# A minibinder against the DUF3597 domain-containing protein of Pseudomonas

The target, the Pseudomonas protein or one domain of it: MSILSTILEKLGIGSASATPQAAPEPSAVPPTGSTASSTGTPAGAPAAPSADQVTAKLESLSQAHPELKPQNSIVDLLKALGLDSSFEHRKELAKEVGIDPYEGSAEQNLELHKAVLQKASQ

The starting binder, 82 residues long: SYRIRRAFEYYAEQLRQQAGSRFYNEAARVYRAYPNDVRRMLGGIRRVVRKYQKEGPPAERRHMDKIFYAMRRRLLRVAANN

The predicted pose of the binder on its target:
């Protein structure tokens, strides 16, 4: 199991896309007429959340942890998600996103944070 | 002053990236404790940096030192130009 996959799961990316619960949307309110895409696409749910959805989740995490800045810091993001934020854990995560060797510089942590959020927005 | 605050926040944010917001918040408390004495503020912030360096590998210690001494250079220059 990858550290990146765990982070993406905690950001809520897999939950909304993982359940094709056969039941149609009970509200059925949007009169947009796009019903064909919701019925004809059995894999229409696995799309990653948009950048807006990631932004909203980060804001929610920040409100739950007012002392942290998960929008700006990979150390804080990991802490807000309840994950190990240690150098060794970040080193393994960095390898997964192509940052190797990882020395734990502020610049690499910023790059790591951007790479994780970029993956979350796909 | 306003310029000192902006310079402090710039470098403190780099330390947040390095060691997280607990570090940032401790550094900010030191900054607020010495509003008129940049040299004492820098001494207090260096103590916070040393605290966080004890837990990290040597590479992270070097990165924290680089950020701290860049901050020191900038804040002393800004204070001298007031």
């Amino acid at each position: 199991m990858s550290i990146l996959s765990t982070i993406l799961e905690k950001l809520g990316i897999g939950s909304a896309s993982a359940t094709p619960q056969a039941a149609p949307e009970p509200s059925a309110v949007p009169p947009t007429g796009s019903t064909a895409s919701s019925t004809g696409t059995p894999a229409g749910a696995p799309a990653a959340p948009s950048a807006d959805q990631v932004t909203a989740k980060l804001e929610s995490l920040s409100q739950a942890h007012p002392e942290l800045k998960p929008q700006n810091s990979i150390v804080d993001l990991l802490k807000a998600l309840g994950l190990d934020s240690s150098f060794e854990h970040r080193k393994e995560l960095a390898k997964e996103v192509g940052i190797d060797p990882y020395e734990g510089s502020a610049e690499q942590n910023l790059e790591l944070h951007k790479a994780v959020l970029q993956k979350a927005s796909q | 002053s306003y310029r000192i605050r902006r310079a402090f926040e710039y470098y403190a944010e780099q330390l947040r990236q390095q060691a997280g917001s607990r570090f940032y918040n401790e550094a900010a408390r030191v900054y607020r404790a010495y509003p008129n004495d940049v040299r004492r503020m820098l001494g207090g912030i260096r103590r916070v940096v040393r605290k966080y360096q004890k837990e990290g590998p040597p590479a992270e210690r070097r990165h924290m030192d680089k950020i701290f001494y860049a901050m020191r250079r900038r804040l002393l220059r800004v204070a001298a130009n007031n």

The target site had two sides. On one, loop residues from Glu67 to Ser73 led into a helix bearing Val75, Asp76 and Lys79. On the other, Phe87 and Arg90 accompanied the Glu103–Ser105 loop and a helix bearing Ala106, Asn109 and Leu110. The binder approached with helices 1, 2 and 4.

All structures and outcomes here were computed, not measured, and real binding may differ. Each mutant was made from, and compared with, the best design so far, called the parent sequence.

## Helix 1 and the surface around target Ala106

The first mutant was Gln17Met/Arg22Lys/Glu60Ser. Binder Gln17 had hydrogen-bonded to the backbone of target Asn72, Arg22 had lain near target Lys79, and Glu60 had rested against target Phe87 while forming a salt bridge with Arg90. The predicted effect on binding was a large reduction. No reliable binding mode emerged, possibly because a hydrogen-bonding amide and a paired charge were removed together.

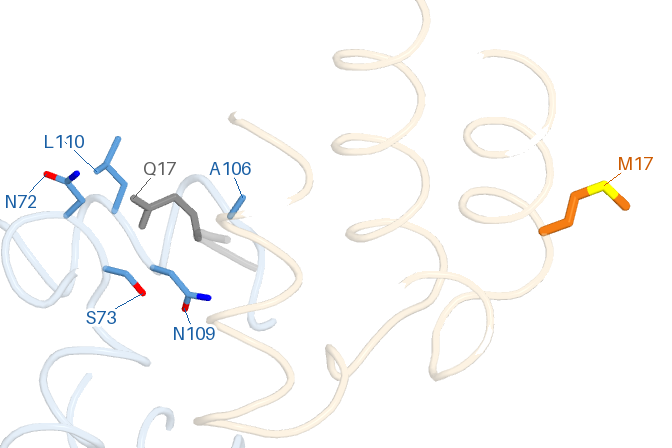
Gln17Met overlaid on the parent pose, with the old side chain gray, the new one orange, and target residues including Asn72 and Ala106 blue. Each close-up shows one of several predicted models, with close polar atoms joined by dashes; only those that persist from model to model count as bonds in the text.

Gln18Met replaced a binder amide that had hydrogen-bonded to the backbone of target Gly104 and Ala106. With this substitution, affinity was expected to increase, and the mutant became the parent sequence. Met18 lay against target Ser105 and Ala106, while binder His63 gained a hydrogen bond to target Glu103. Nonpolar contact may have suited this spot better than hydrogen bonds, which must repay the cost of shedding water.

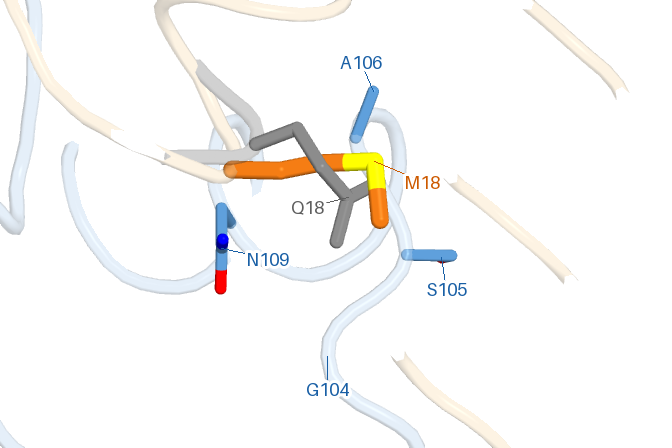
Gln18Met beside target Gly104, Ser105, Ala106 and Asn109.

Met18Val/Gly56Ser shortened that side chain and replaced a binder loop glycine with no lasting target contact. The mutant was predicted to bind more avidly, and both substitutions were carried forward. Val18 touched target Ala106 alone, Ser56 found no steady partner, and the His63 hydrogen bond moved to the backbone of target Glu103. These contacts did not explain the gain.

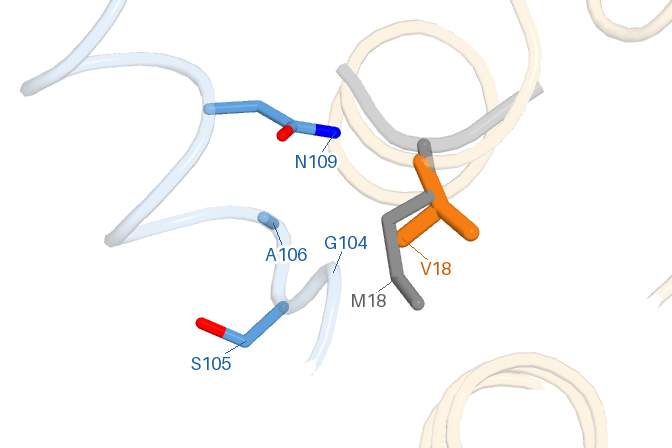
Met18Val beside target Ser105 and Ala106.

## Helices 1 and 4, from target Lys69 to Ser105

Val18Leu/Asn25His/Glu60Arg altered the binder's contact with target Ala106, its hydrogen bond to the Glu67 backbone and its salt bridge with Arg90, respectively. The modelled effect was a steep reduction in binding. The binder could not be placed with confidence. An arginine facing target Arg90 would plausibly be repelled, though it was not tested alone.

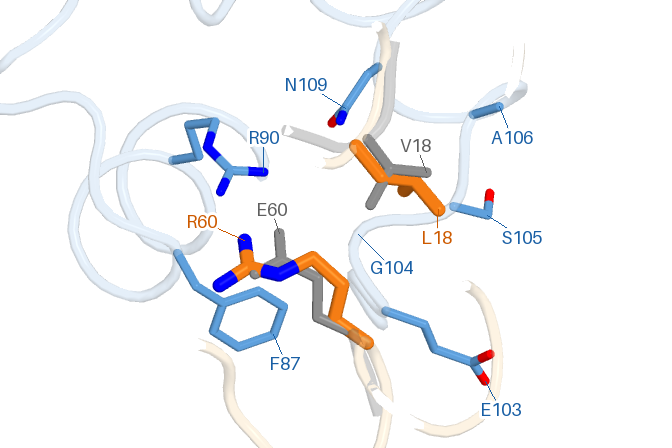
Val18Leu and Glu60Arg overlaid on the parent pose, with target Phe87, Arg90 and Ala106.

In Arg16Glu/Glu60Tyr, the outgoing arginine had leaned on target Lys69, and the glutamate on target Phe87 and Arg90. Affinity was expected to fall sharply. The geometry of the complex became uncertain. Tyrosine could not preserve the salt bridge, but the charge reversal at binder position 16 may also have contributed.

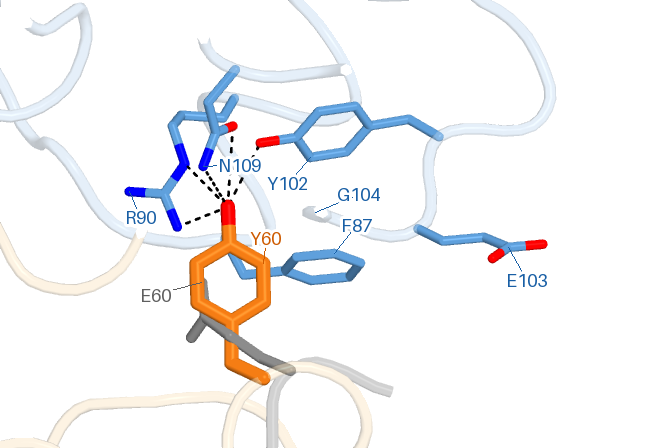
Glu60Tyr near target Phe87, Arg90 and Tyr102.

Gln17Tyr/His63Tyr changed residues on both helices. Gln17 had engaged target Asn72, Ala106, Asn109 and Leu110, and His63 had met target Glu103 and Ser105. The mutant was predicted to bind less avidly than the parent sequence. Tyr17 added contact with target Ser73, and Tyr63 hydrogen-bonded to the target's Ala106 backbone. These gains apparently did not offset the lost bonds to the backbone of Asn72 and Glu103.

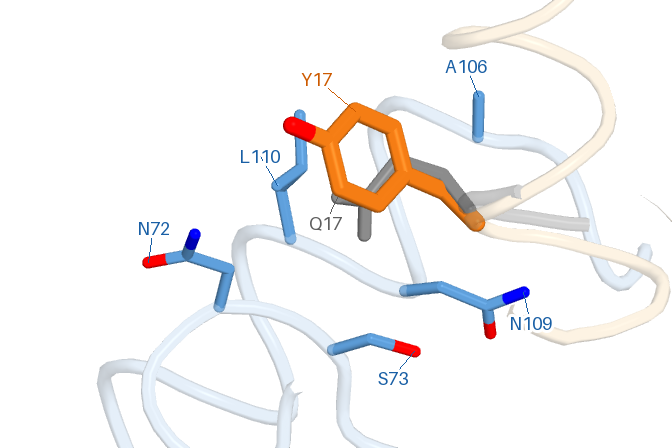
Gln17Tyr among target Asn72, Ser73, Ala106 and Leu110.

## The turn into helix 2 and target Asp76

Gln14Asp/Ala19Phe/Ser21Lys came next. Gln14 had grazed target Ala106, and Ala19 target Val75 and Lys79. Ser21 had sat against target Leu68, hydrogen-bonding to Asp76 through both backbone and side chain. The computed effect was a large loss of binding, and no dependable complex was found. Lysine, although opposite in charge to Asp76, probably could not reproduce the close fit of serine, and phenylalanine may have added crowding.

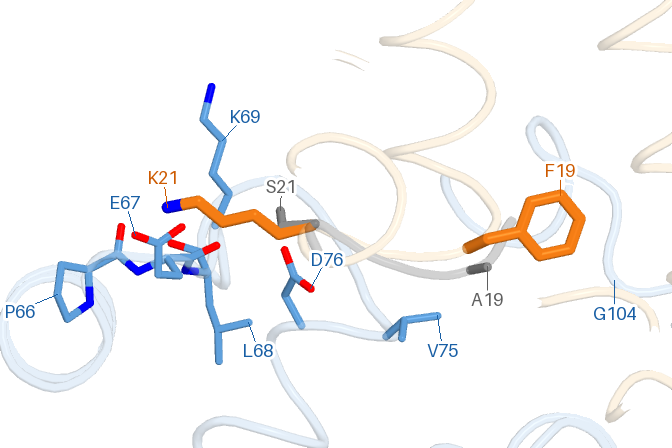
Ser21Lys and Ala19Phe overlaid on the parent pose, with target Leu68, Val75 and Asp76.

Arg16Glu/Ala19Leu/Asn25Val changed the binder residues that had met target Lys69, brushed Val75 and Lys79, and bonded to the Glu67 backbone. Affinity was expected to decrease greatly. Glu16 formed a salt bridge with target Lys69 but lay close to the negative Asp76, Leu19 only skimmed Lys79, and Val25 made no steady contact. Repulsion and the missing hydrogen bond may have outweighed the new ion pair.

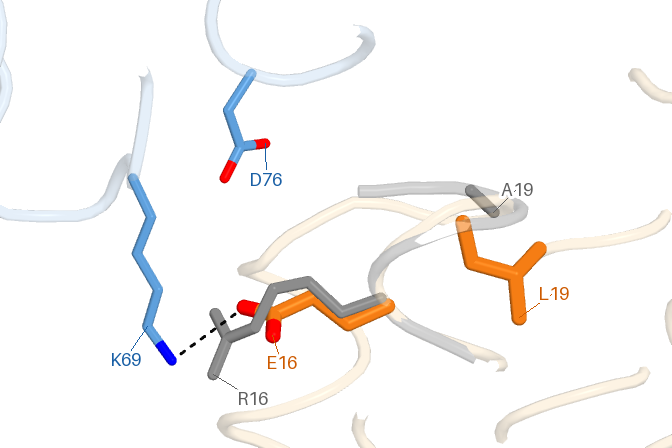
Arg16Glu and Ala19Leu with target Lys69 and Asp76.

Gly20Lys/Glu60Asp enlarged a binder loop residue in light contact with target Ser73, Val75 and Asp76, and shortened the partner of target Arg90. The mutant was predicted to bind far less avidly. Its placement was unresolved. Aspartate might have kept the charge without the necessary reach, or the turn might not have accommodated lysine.

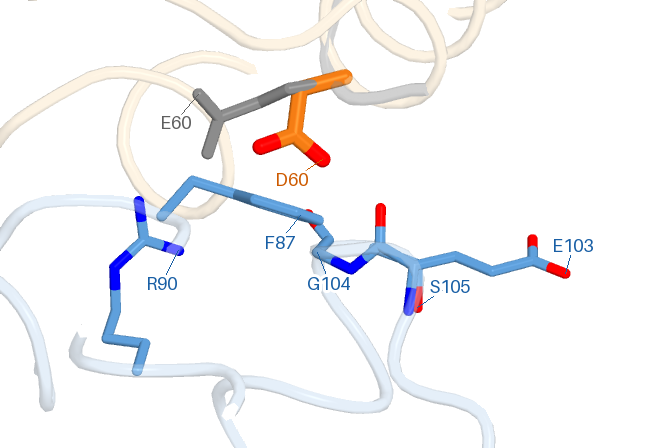
Glu60Asp overlaid on the parent pose, facing target Phe87 and Arg90.

## The target loops at Asn72 and Glu103

Arg16Thr/Gln17Ser put small hydroxyl residues where long binder side chains had reached target Lys69, Asn72, Ala106 and Leu110. The predicted effect on binding was a large reduction. No convincing arrangement remained, perhaps because the shorter side chains could not span the gap.

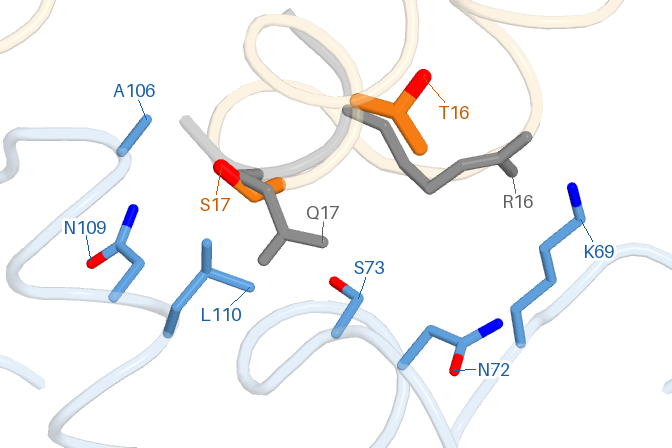
Arg16Thr and Gln17Ser with target Lys69, Asn72 and Leu110.

In Ala59Gly/His63Arg, the alanine had only just reached target Glu103, while the histidine had bonded to its backbone and touched Ser105. Affinity was expected to drop steeply. Yet Arg63 kept that bond and the Ser105 contact and added a salt bridge with Glu103, and binder Gln14 settled against target Ala106. Gly59 had no steady contact. The contacts gave little explanation, though glycine may have destabilized helix 4.

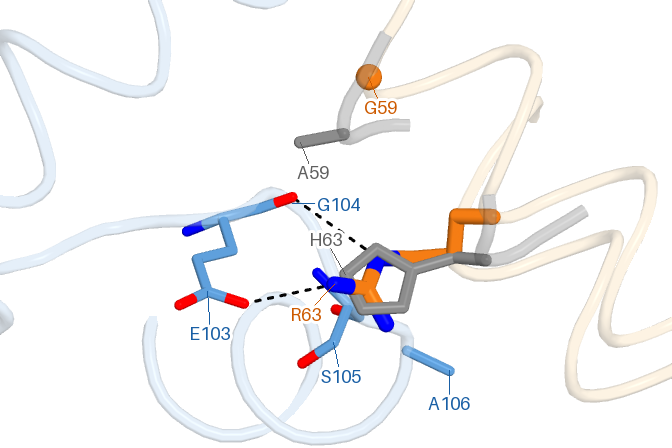
Ala59Gly and His63Arg beside target Glu103 through Ala106.

Gly20Trp stood alone, at the turn that had lightly touched target Ser73, Val75 and Asp76. This mutant was predicted to bind much less avidly, and it had no well-defined position on the target. As with lysine here, the side chain may have lacked room, or the turn may have needed a backbone conformation that favors glycine.

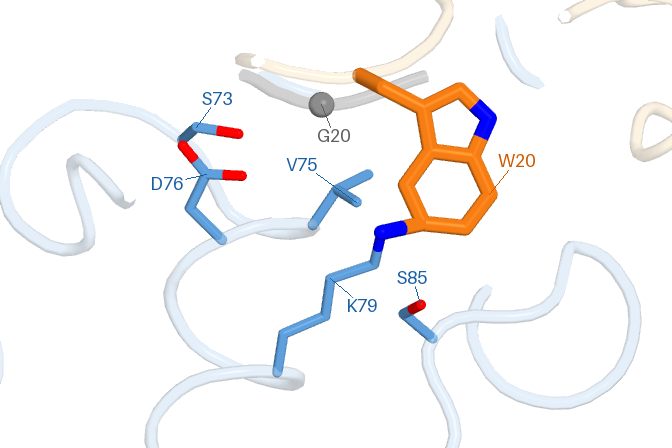
Gly20Trp near target Ser73, Val75, Asp76 and Lys79.

Val18Met restored methionine where valine had touched target Ala106, now with binder Ser56 present. The modelled effect on binding was about neutral, and the parent sequence kept valine. Met18 regained contact with target Ser105, and the His63 hydrogen bond returned to the side chain of target Glu103. The two nonpolar residues seemed interchangeable, suggesting that the earlier gain from Met18Val/Gly56Ser owed more to Ser56.

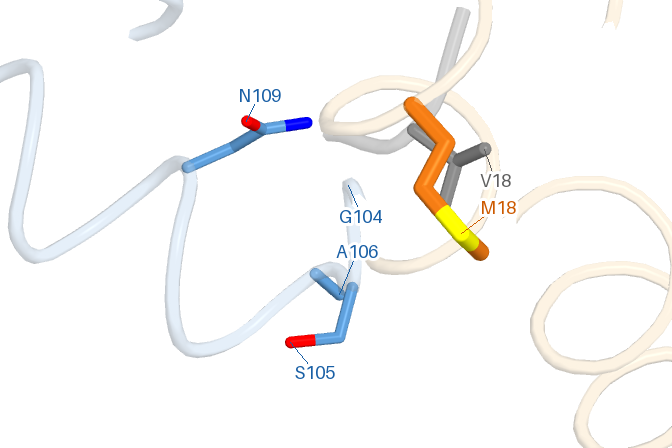
Val18Met beside target Gly104, Ser105 and Ala106.

## Around target Lys69 and Lys79

Gln14Ile/Arg16Asn replaced a marginal neighbor of target Ala106 and the arginine lying along target Lys69. Affinity was expected to decrease substantially. No trustworthy complex was obtained. Loss of the long arginine was a possible cause, but could not be separated from the effect of isoleucine.

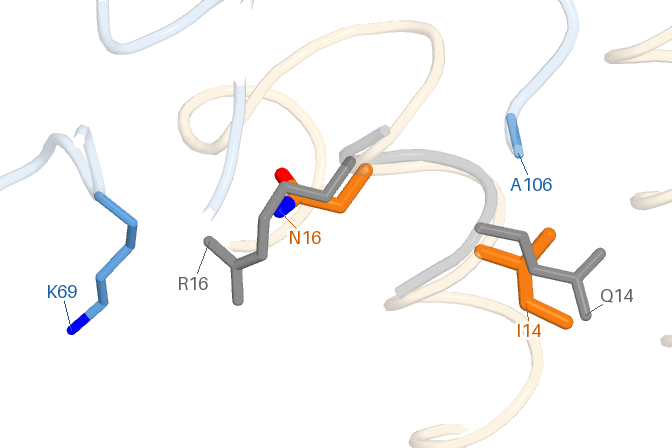
Gln14Ile and Arg16Asn with target Lys69 and Ala106.

Arg16Glu by itself reversed the binder's charge beside target Lys69. The mutant was predicted to bind less avidly than the parent sequence. Glu16 again paired with Lys69 while approaching target Asp76, and binder Asn25 and His63 lost their hydrogen bonds to the target backbone. The nearby aspartate probably made this a poor place for an acid, showing why a charge must be judged against all its neighbors.

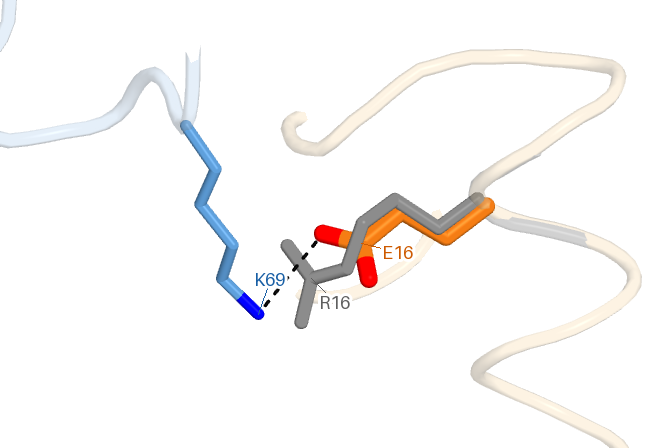
Arg16Glu beside target Lys69.

In Val18Met/Arg22Glu/Pro57Thr, the valine had touched target Ala106, the arginine had stood near the positive target Lys79, and the proline had rested on target Phe87. The computed effect on binding was an improvement, and this mutant became the parent sequence. Met18 covered target Ser105 and Ala106, Thr57 kept the Phe87 contact, and binder His63 bonded to the Glu103 side chain. Glu22 scarcely reached Lys79, so relief of repulsion was more plausible than a new salt bridge. Since Val18Met alone had been neutral, the gain probably involved Glu22, Thr57 or both.

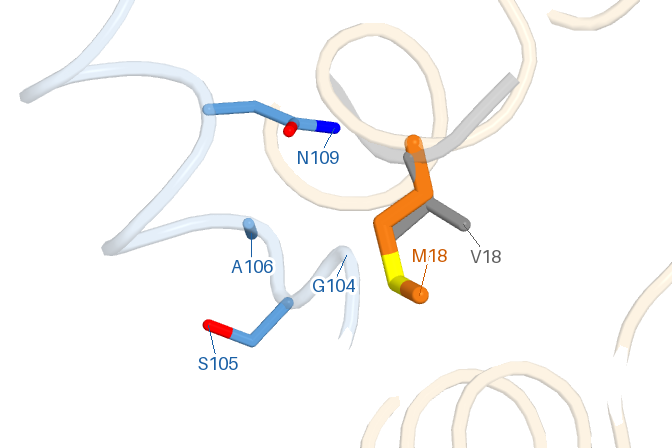
Val18Met with target Ser105, Ala106 and Asn109.

## Contacts at target Asp76 and Ala106

Met18Ser/Ser21Arg/Ala59Tyr altered the binder's packing against target Ser105 and Ala106, its hydrogen bonding to Asp76 and its contact with Glu103. Affinity was expected to fall greatly. The binding mode became indeterminate. As with lysine earlier, a long cation may have been a poor replacement for Ser21, although the other substitutions could equally have contributed.

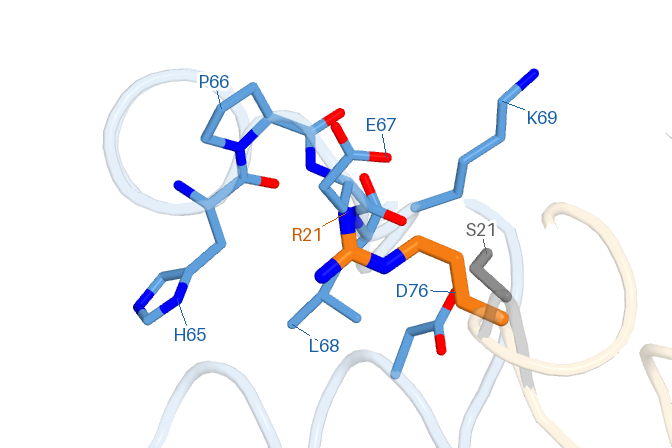
Ser21Arg overlaid on the parent pose, near target Glu67, Leu68 and Asp76.

Gln17Asn/Met18Ile/Glu60Ile shortened the amide bonded to target Asn72, put a branched residue over target Ala106 and removed the carboxylate paired with target Arg90. The mutant was predicted to bind far less avidly. It could not be reliably positioned, plausibly because polar anchors on helices 1 and 4 were disturbed together.

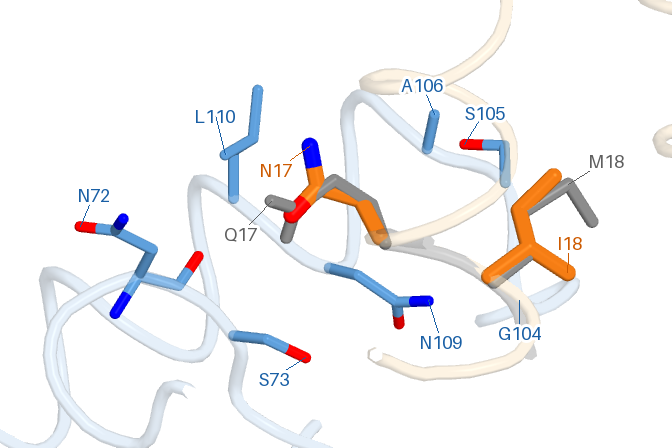
Gln17Asn and Met18Ile among target Asn72, Ser105, Ala106 and Leu110.

## The whole interface

The best design carried Gln18Met/Arg22Glu/Gly56Ser/Pro57Thr relative to the start. It was predicted to bind far better than the starting binder, with a confidently modelled interface.

Its sequence was: SYRIRRAFEYYAEQLRQMAGSEFYNEAARVYRAYPNDVRRMLGGIRRVVRKYQKESTPAERRHMDKIFYAMRRRLLRVAANN

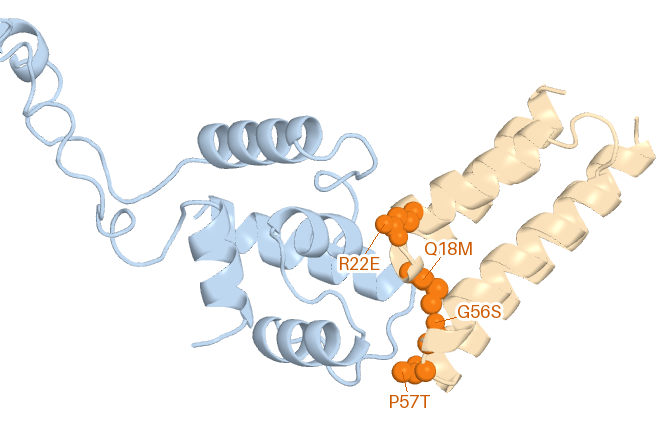
The final complex, with the target pale blue, the binder pale orange and side chains that differ from the start as orange spheres.

The predictions favored a binder that kept its polar anchors: Gln17 reaching the backbone of target Asn72, a small Ser21 bonding to target Asp76, Glu60 meeting target Phe87 and Arg90, and His63 at target Glu103 and Ser105. These were only changed alongside other residues, so their individual importance remained an inference. Single substitutions gave firmer support to methionine or valine at binder position 18 against target Ala106, glycine over tryptophan at 20, and arginine over glutamate at 16.

The favored design also had no positive charge at binder position 22 near target Lys79, with Ser56 in the loop and Thr57 against target Phe87. The predictions disfavored mutants that put bulk in the turn at binder positions 19 to 21, shortened or replaced the anchors, or gained a salt bridge while bringing an acid close to target Asp76.